# Redesigning an antibody against a DUF1330 domain protein, mutation by mutation

The target is a DUF1330 domain-containing protein from Pseudomonadota.

Target sequence: MTAYWIAHVTVLDPAKYKDYTDIAPLAFRKFGAVFLARGGASQSLEGESFERHVVIRFDDMQTALACYHSPEYQAAKSKRDGHCRAQIAIVEGLEG

The starting binder is an antibody Fv, with a heavy chain (HC) and a light chain (LC), each numbered sequentially from its first residue.

Starting design: VH: EVQLVESGGGLVQPGGSLRLSCAASGFTYEDSFLHWVRQAPGKGLEWVAATDKNNVLTTYADSVKGRFTISADTSKNTAYLQMNSLRAEDTAVYYCARPGFNHGGVFTYWGQGTLVTVSS VL: DIQMTQSPSSLSASVGDRVTITCRASQSIYSLLAWYQQKPGKAPKLLIYSASKLQSGVPSRFSGSRSGTDFTLTISSLQPEDFATYYCQQYYSSYTFGQGTKVEIK

The two are predicted to dock like this:
Amino acid sequence: MTAYWIAHVTVLDPAKYKDYTDIAPLAFRKFGAVFLARGGASQSLEGESFERHVVIRFDDMQTALACYHSPEYQAAKSKRDGHCRAQIAIVEGLEG
Amino acid sequence: EVQLVESGGGLVQPGGSLRLSCAASGFTYEDSFLHWVRQAPGKGLEWVAATDKNNVLTTYADSVKGRFTISADTSKNTAYLQMNSLRAEDTAVYYCARPGFNHGGVFTYWGQGTLVTVSS
Amino acid sequence: DIQMTQSPSSLSASVGDRVTITCRASQSIYSLLAWYQQKPGKAPKLLIYSASKLQSGVPSRFSGSRSGTDFTLTISSLQPEDFATYYCQQYYSSYTFGQGTKVEIK
């Protein structure tokens, strides 16, 4: 089953957050991930508002988890620690 | 033909330094991470460090952090492991390894290894 | 850290035998486990990834399975070239290897 990495982000320090967005794709590419949405125009409709939204497709849940927990991704994540507020979930997609 | 060849191993005293090299042939490091994995004599395997081709994402096992530095030089198609403050427990065969395309976390390609012996 | 406990540490078998090697993770790693074969003086060779997926070029007599945190490598009919040491490796959180299982000729 395909899996989707869904992230909602408020950027607190744009220059420092850019250090993360410049390098995180190196880790994502290693795991075969495909960006479906990456900080495009968005409209908040209900609930907590975030300024940036990212949707990434992985071949399956296990691959997405391997990416998140990899030393490579964790090194990239450290660049954003303290410079954003993020809610990230990995969700299993529907059939096909 | 894809090959990874390690060199630079040898005998060194505790507290000493060595630099290992991993020369690649038959491919480039363009889209892959390079890893070092070591194996103490008669023991299992231990992951040591990884870097991307531009040394932007470097990461280390806790056992070597602060003492070892991994780097890549794409102009020479070579990666390095600078080992400082060596200890007896660093004695091992050191392999360079890399994953296959889209198979992060597993090691498809390995070199032959180079032996590092740390003893008085 | 996630520890990988392999069993047995060694075994003796004859050509044609069915061989089973077990690897237990200290916590859930989902199916993020690989198996490698290593012959004396050689680097490891990847056999299986994602617990059960066979690497390209690896004979179909090799298979892998998972039950919870227990992972199994099976060689359905042992061949002379299969006498080696086998390692599991988790890749859920960093990279940790089992201590190995040596398969020897009986």

Every structure here was modelled and every binding effect was predicted from those models; nothing was measured in a laboratory.

## HC L57K

The first mutant replaced Leu57 in CDR-H2 of the heavy chain with lysine, and it was expected to hurt binding badly. In the starting design, Leu57 sat among target residues Ile23, Leu26, Ala75 and Ala76, a largely greasy patch. With Lys57 the model could not settle on a reliable arrangement of the two proteins, so there are no new contacts to compare. A likely reason is that a charged side chain is a poor replacement for leucine in such a nonpolar setting. The starting design remained the best design so far.

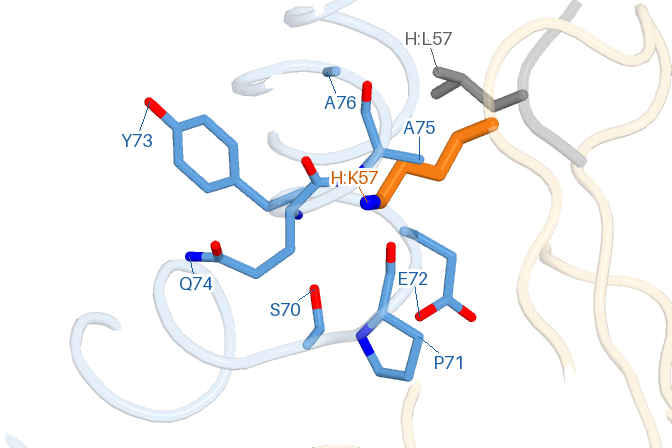
HC L57K laid onto the earlier design's pose, with the old side chain in gray, the new one in orange and target residues Ser70, Pro71, Glu72, Tyr73, Gln74, Ala75 and Ala76 in blue. These views use one predicted model apiece and draw its polar contacts as dashes; a bond that most other predictions lack is treated as absent in the text.

## LC S94V

Next came Ser94 in CDR-L3 of the light chain, changed to valine. Predicted binding was about the same. Ser94 had only brushed against target His69 and Pro71, and Val94 did likewise. Swapping a small polar side chain for a small greasy one probably matters little where contact is this slight. The mutation was not kept.

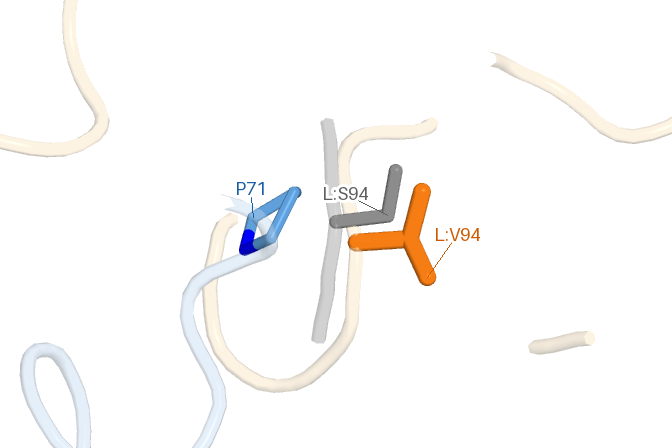
LC S94V beside target Pro71.

## HC G105P with LC Y95H

This mutant carried two mutations, one in each chain: Gly105 in CDR-H3 became proline, and Tyr95 in CDR-L3 became histidine. Together they were predicted to diminish binding severely. Gly105 had made only light contact with target Lys30 and Phe31, while LC Tyr95 had lain against Pro71 and hydrogen-bonded to Glu72. The model gave no dependable pose for the double mutant, so the damage cannot be assigned to either change. The starting design still stood.

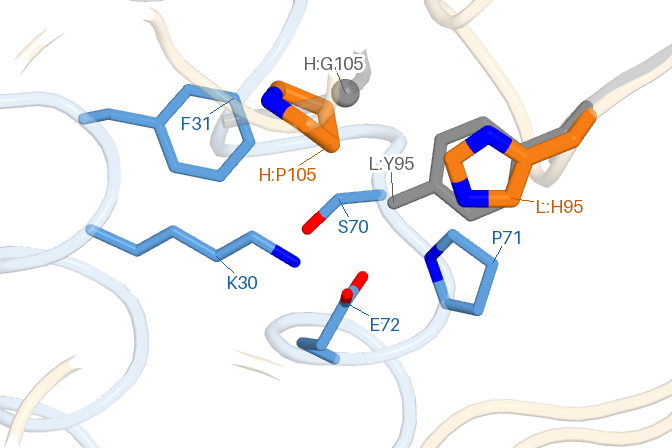
HC G105P and LC Y95H laid onto the earlier design's pose, with target Lys30, Phe31, Ser70, Pro71 and Glu72.

## HC G105W

Here Gly105 was changed alone, to tryptophan. The mutant was much less likely to bind, by the model. Again no trustworthy pose emerged. Glycine has no side chain, and tryptophan has the largest of all, so crowding near target Lys30 and Phe31 is a reasonable suspicion. This shows that position 105 can be sensitive by itself, though it does not settle what proline did there. The best design so far was unchanged.

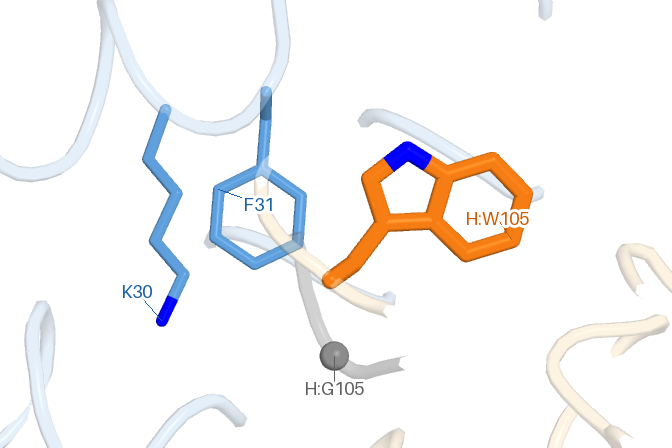
HC G105W laid onto the earlier design's pose, with target Lys30 and Phe31.

## LC Y95D

Tyr95 of the light chain was then changed alone, to aspartate. This mutation was predicted to boost binding, and the mutant became the best design so far.

The contacts do not give a simple explanation. Tyr95 lost its packing on target Pro71 and its hydrogen bond to Glu72, and Asp95 made no lasting contact of its own. Instead, the whole binder shifted. HC Tyr29 now packed on target Arg29, the backbone of HC Gly104 hydrogen-bonded with the backbone of Arg29, and LC Tyr30 reached Ala66. In exchange, HC Phe33 left Lys30, HC Trp47 left Pro71, and HC Leu57 left Ala75. Any benefit seems to come through the new arrangement rather than from direct contact by the aspartate.

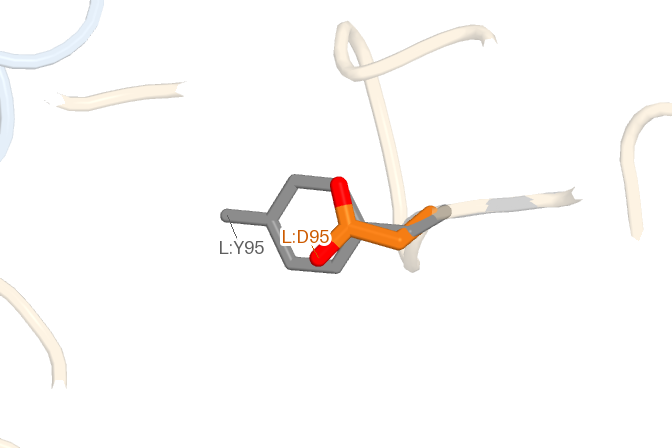
LC Y95D, with the old binder laid onto the new pose; no target residue is close enough to be drawn.

## HC G105K

With the new pose in place, Gly105 was tested again, this time as lysine. The mutation was expected to hurt binding. Glycine had only grazed target Arg29 and Lys30. Lys105 did more: it packed on Lys30 and formed a hydrogen bond between the two backbones. Even so, the prediction fell, and HC Tyr29 lost its packing on Arg29. One plausible cost is that the mutation put a positive side chain against a positive one. The Y95D design stayed in front.

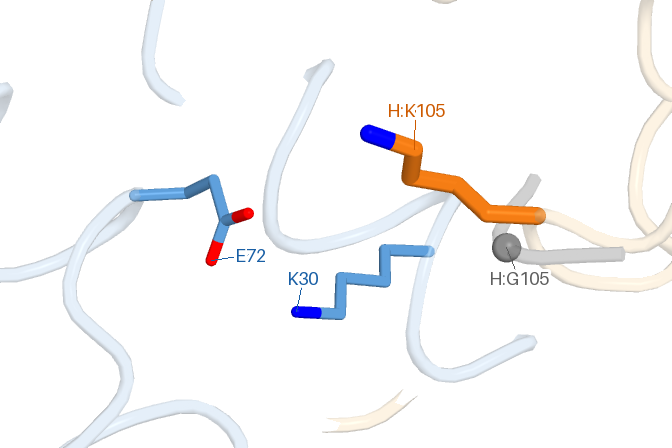
HC G105K, with target Lys30 and Glu72.

## HC D31N with HC F33R

Two mutations in CDR-H1 were made together: Asp31 became asparagine and Phe33 became arginine. The pair was predicted to boost binding and became the new best design so far.

Asp31 had touched the target through its backbone, with a hydrogen bond to Arg29. Asn31 kept that bond, and its side chain added a hydrogen bond to the backbone of Asp22 and packing on Leu26. Phe33 had rested on Leu26 and Glu72. Arg33 still packed on Leu26 but also formed a salt bridge with Glu72, a natural match of opposite charges. Two older contacts vanished, HC Tyr29 on Arg29 and LC Tyr92 on Ala66. Because the mutations arrived together, this mutant alone cannot say how much each contributed.

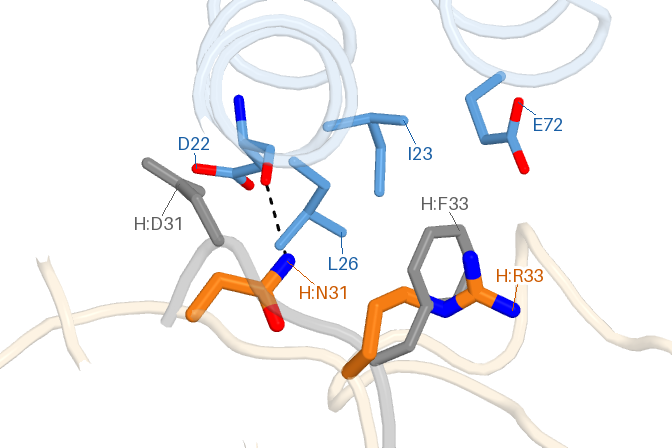
HC D31N and HC F33R, with the old binder laid onto the new pose, and target Asp22, Ile23, Leu26 and Glu72.

## HC R33S

Changing the new Arg33 to serine tested that position separately. The mutant was less likely to bind, by the model. Ser33 only skimmed target Leu26, and the salt bridge with Glu72 was gone. Serine is too short and uncharged to replace what arginine offered, which is probably why the prediction dropped. Arg33 was retained.

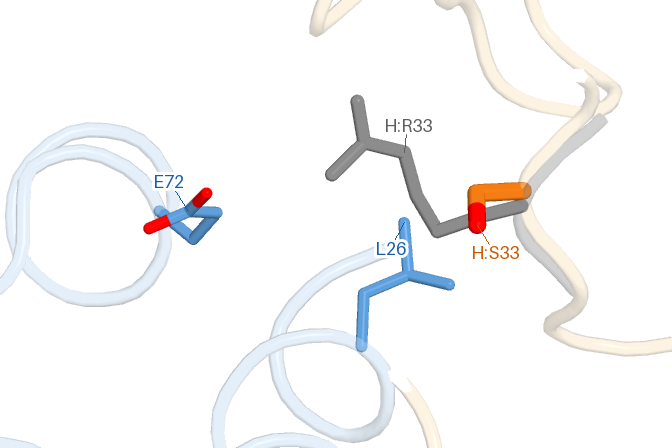
HC R33S, with target Leu26 and Glu72.

## HC V56L

Val56 in CDR-H2 was lengthened to leucine, with essentially no predicted effect. Both side chains packed on target Ile23, as might be expected of two similar greasy residues. Around them, contacts were traded: HC Asn54 gained a hydrogen bond to Asp22 and HC Phe101 packed on Arg29, while HC Leu57 lost its packing on Leu26. The balance came out level, and Val56 stayed in the best design so far.

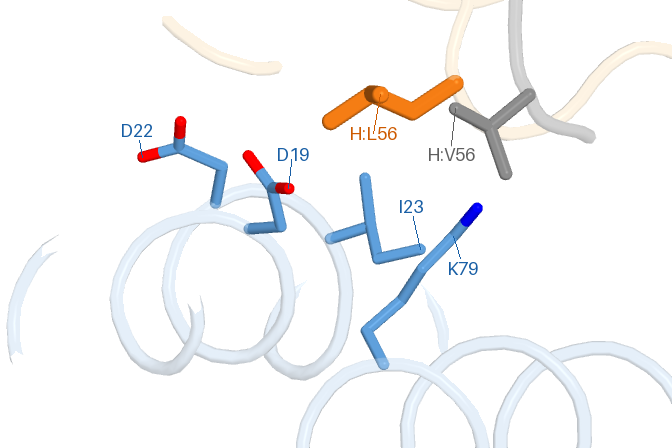
HC V56L, with target Asp19, Asp22, Ile23 and Lys79.

## HC N31G

Asn31, the other newcomer in CDR-H1, was next reduced to glycine. This was predicted to diminish binding. Gly31 merely grazed target Leu26 and Arg29. The side-chain hydrogen bond to the backbone of Asp22 disappeared, as did the backbone hydrogen bond to Arg29. Glycine has no side chain with which to make the first of these, a likely part of the loss. The best design so far kept Asn31.

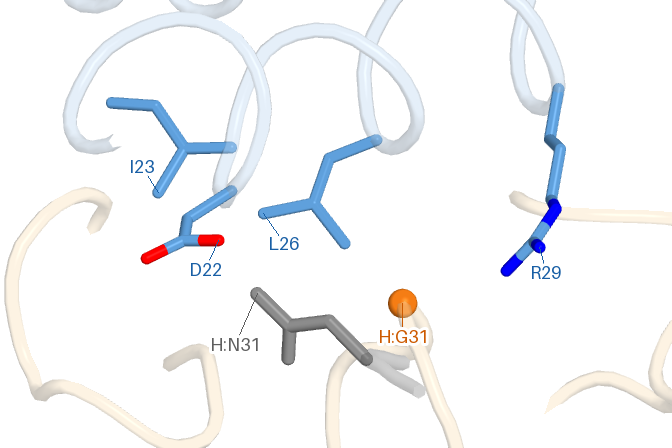
HC N31G, with target Asp22, Ile23, Leu26 and Arg29.

## HC L57P

Leu57 was revisited, now as proline, and the mutation was expected to hurt binding. In the best design so far, Leu57 packed on target Ile23, Leu26 and Glu72. Pro57 held no steady contact, and the pose moved. HC Asn54 came to rest on Ile23, HC Val56 on Glu72, and LC Tyr30 on Thr63. Against that, HC Asn31 lost its backbone hydrogen bond to Arg29, and both HC Arg33 and HC Asp52 lost their packing on Leu26. Proline is nonpolar too, so greasiness alone was apparently not enough to stand in for leucine. The mutation was dropped.

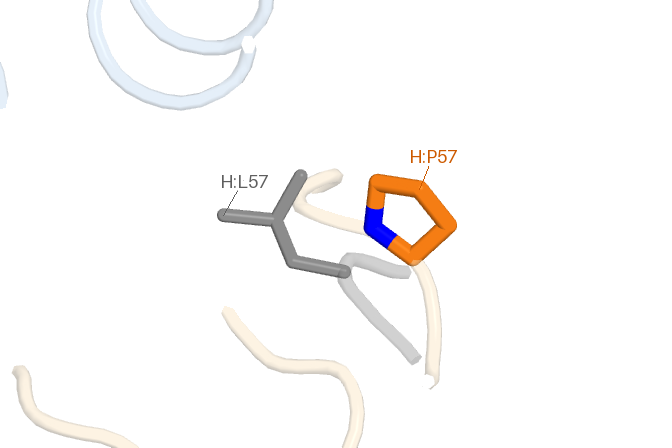
HC L57P, with the old binder laid onto the new pose; no target residue is close enough to be drawn.

## LC Y91D

In CDR-L3, Tyr91 was changed to aspartate, and the mutant was far less likely to bind, by the model. Tyr91 had packed on target Lys30 and made a backbone hydrogen bond to it. Asp91 still packed on Lys30, but the hydrogen bond was lost. An acid beside a lysine sounds attractive on paper, yet no salt bridge appeared, and the aromatic ring was gone. These differences may contribute, though they look modest for so large a drop. Tyr91 remained.

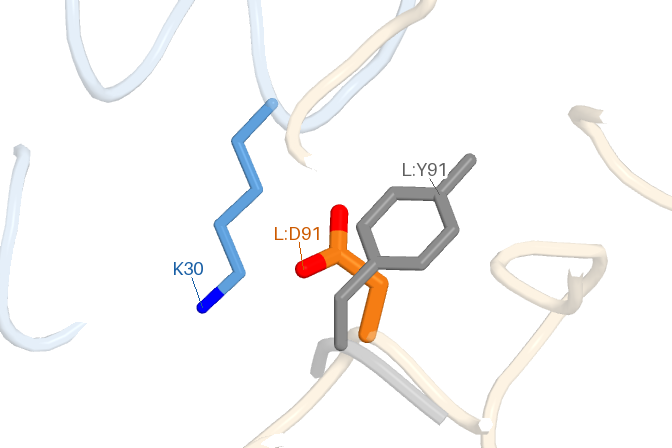
LC Y91D, with target Lys30.

## HC S32D

Ser32 sits between the two CDR-H1 positions already changed, and here it became aspartate. The mutation was predicted to boost binding and gave a new best design so far.

Ser32 had scarcely met target Leu26 and Arg29. Asp32 packed on both and formed a salt bridge with Arg29, a pairing of opposite charges that probably helps. The HC Gly100 backbone also gained a hydrogen bond to Arg29. There were costs: HC Asn31 lost its backbone hydrogen bond to Arg29, and two like-charged pairs drew close, HC Arg33 with Lys30 and HC Arg98 with Arg29.

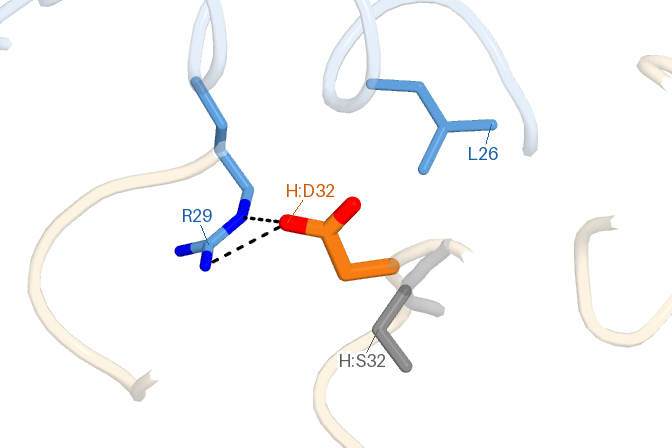
HC S32D, with target Leu26 and Arg29.

## HC P99G with HC F101Y

Two CDR-H3 mutations were combined: Pro99 to glycine and Phe101 to tyrosine. Together they were expected to hurt binding. Pro99 had only brushed target Arg29, and Gly99 lost even that. Residue 101 kept its backbone hydrogen bond to Arg29 after the change. The more striking difference was nearby, where HC Asp32 lost its salt bridge and packing on Arg29, along with its packing on Leu26. HC Tyr29 and HC Asn31 picked up contacts with Arg29, and Asn31 with Pro25, apparently without making up the difference. Which mutation was responsible is unclear, and neither was kept.

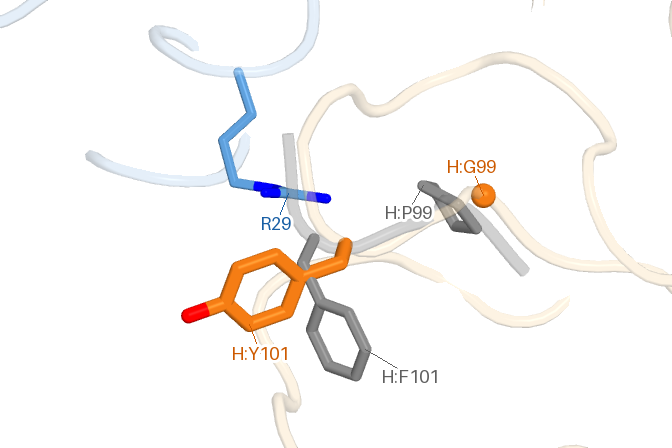
HC P99G and HC F101Y, with target Arg29.

## LC Y92D

Tyr92 in CDR-L3 was changed to aspartate, and binding was predicted to suffer greatly. Tyr92 had packed on target Phe31 and made a backbone hydrogen bond to Lys30. For the mutant, the model found no pose it could stand behind. Aspartate cannot offer an aromatic surface to Phe31, which is a plausible weakness. The S32D design held its place.

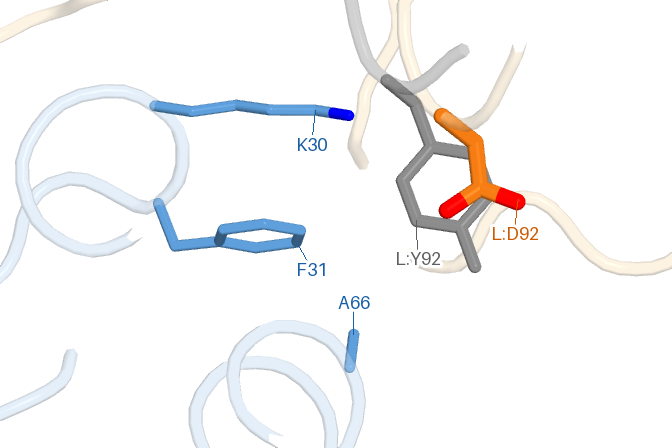
LC Y92D, with target Lys30, Phe31 and Ala66.

## HC L57G

Leu57 was tried once more, as glycine, and the mutant was much less likely to bind, by the model. The leucine had been packing on target Ile23, Leu26 and Glu72; with glycine, no reliable pose was found. Removing the side chain removes the means of filling that greasy patch, the probable reason for the fall. Leu57 stayed.

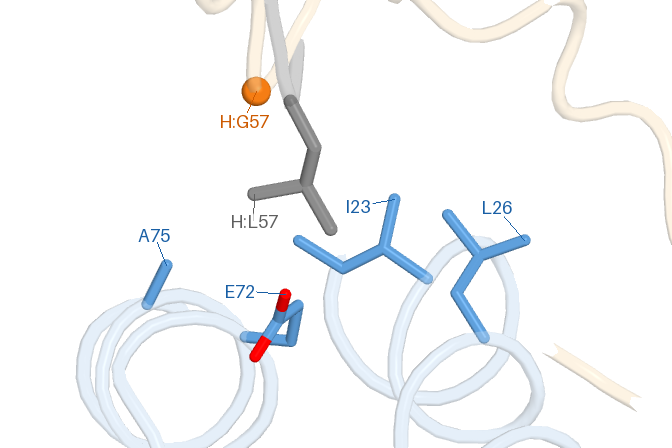
HC L57G laid onto the earlier design's pose, with target Ile23, Leu26, Glu72 and Ala75.

## HC F101N

Phe101 was changed alone, to asparagine, and predicted binding barely moved. Its contact with the target was a backbone hydrogen bond to Arg29, and Asn101 preserved it. That fits a position where the backbone matters more than the side chain. With no advantage predicted, Phe101 was left in place.

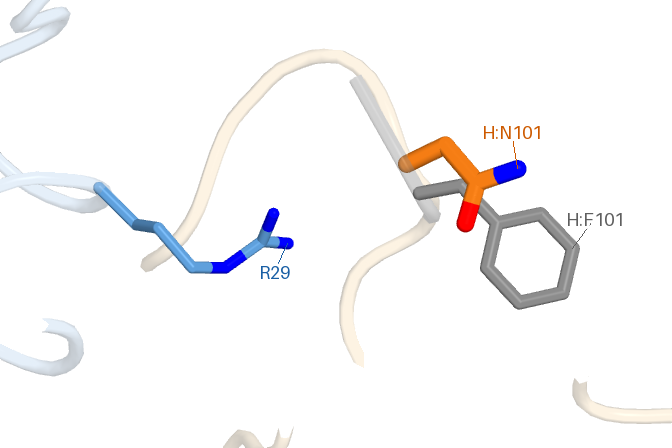
HC F101N, with target Arg29.

## HC G100Q with LC Y30T

This mutant paired Gly100 to glutamine in CDR-H3 with Tyr30 to threonine in CDR-L1. The combination was expected to hurt binding badly. Gln100 lost the backbone hydrogen bond that Gly100 had made to target Arg29, and the one from HC His103 to Arg29 went too. On the light chain, Tyr30 had packed on Gln62 and Ala66, whereas the smaller Thr30 reached only Gln62. Both sites lost contact, so the blame cannot be divided between them. The mutant was set aside.

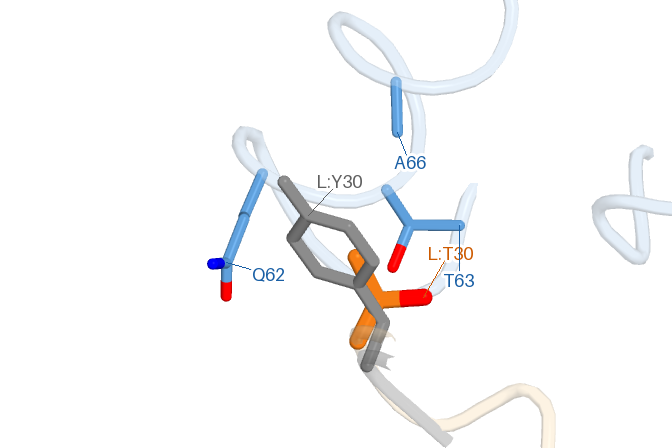
LC Y30T, from the mutant that also carried HC G100Q, with target Gln62, Thr63 and Ala66.

## The final design

The overall best was the S32D mutant, which carries LC Y95D and HC D31N, F33R and S32D. It was predicted to bind far better than the starting design, with a confidently modelled interface.

Final design: VH: EVQLVESGGGLVQPGGSLRLSCAASGFTYENDRLHWVRQAPGKGLEWVAATDKNNVLTTYADSVKGRFTISADTSKNTAYLQMNSLRAEDTAVYYCARPGFNHGGVFTYWGQGTLVTVSS VL: DIQMTQSPSSLSASVGDRVTITCRASQSIYSLLAWYQQKPGKAPKLLIYSASKLQSGVPSRFSGSRSGTDFTLTISSLQPEDFATYYCQQYYSSDTFGQGTKVEIK

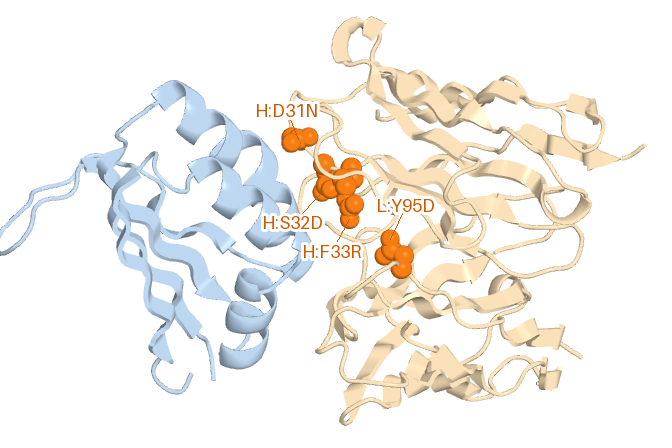
The whole final complex, with the target in pale blue, the binder in pale orange and the side chains that differ from the start as orange spheres.

## What this target wants from a binder

The predictions favor a greasy anchor in CDR-H2. HC Leu57 fills the patch around target Ile23, Leu26 and Glu72, and lysine, proline and glycine were all predicted to be worse there. Next to it, HC position 56 accepts either valine or leucine against Ile23.

CDR-H1 should carry polar and charged side chains matched to their neighbors. Arginine at HC 33 suits target Glu72, aspartate at HC 32 suits Arg29, and asparagine at HC 31 can reach the backbone of Asp22. Serine at 33 and glycine at 31 were each predicted to weaken the improved design, which supports both of those side chains.

CDR-H3 works largely through its backbone, with several hydrogen bonds to target Arg29. Glycine is favored at HC 105: tryptophan and lysine were each predicted to hurt, and proline did so only in company. Keeping glycine at HC 100 is sensible but less certain, since its one replacement was paired with another mutation. The side chain at HC 101 appears more flexible, as asparagine changed little.

On the light chain, the predictions favor tyrosines at 91 and 92, near target Lys30 and Phe31. Tyrosine at 30 also looks useful against Gln62 and Ala66, though it was never tested alone. Aspartate illustrates how much position matters: it was predicted to help at LC 95, where it touches nothing, and to do serious harm at 91 and 92.

What to avoid, then, is charge in the greasy patch, bulk at HC 105, and extra positive charge near Arg29 and Lys30 without an acidic partner such as Glu72. An opposite charge is worth trying only where the model shows it forming a real salt bridge.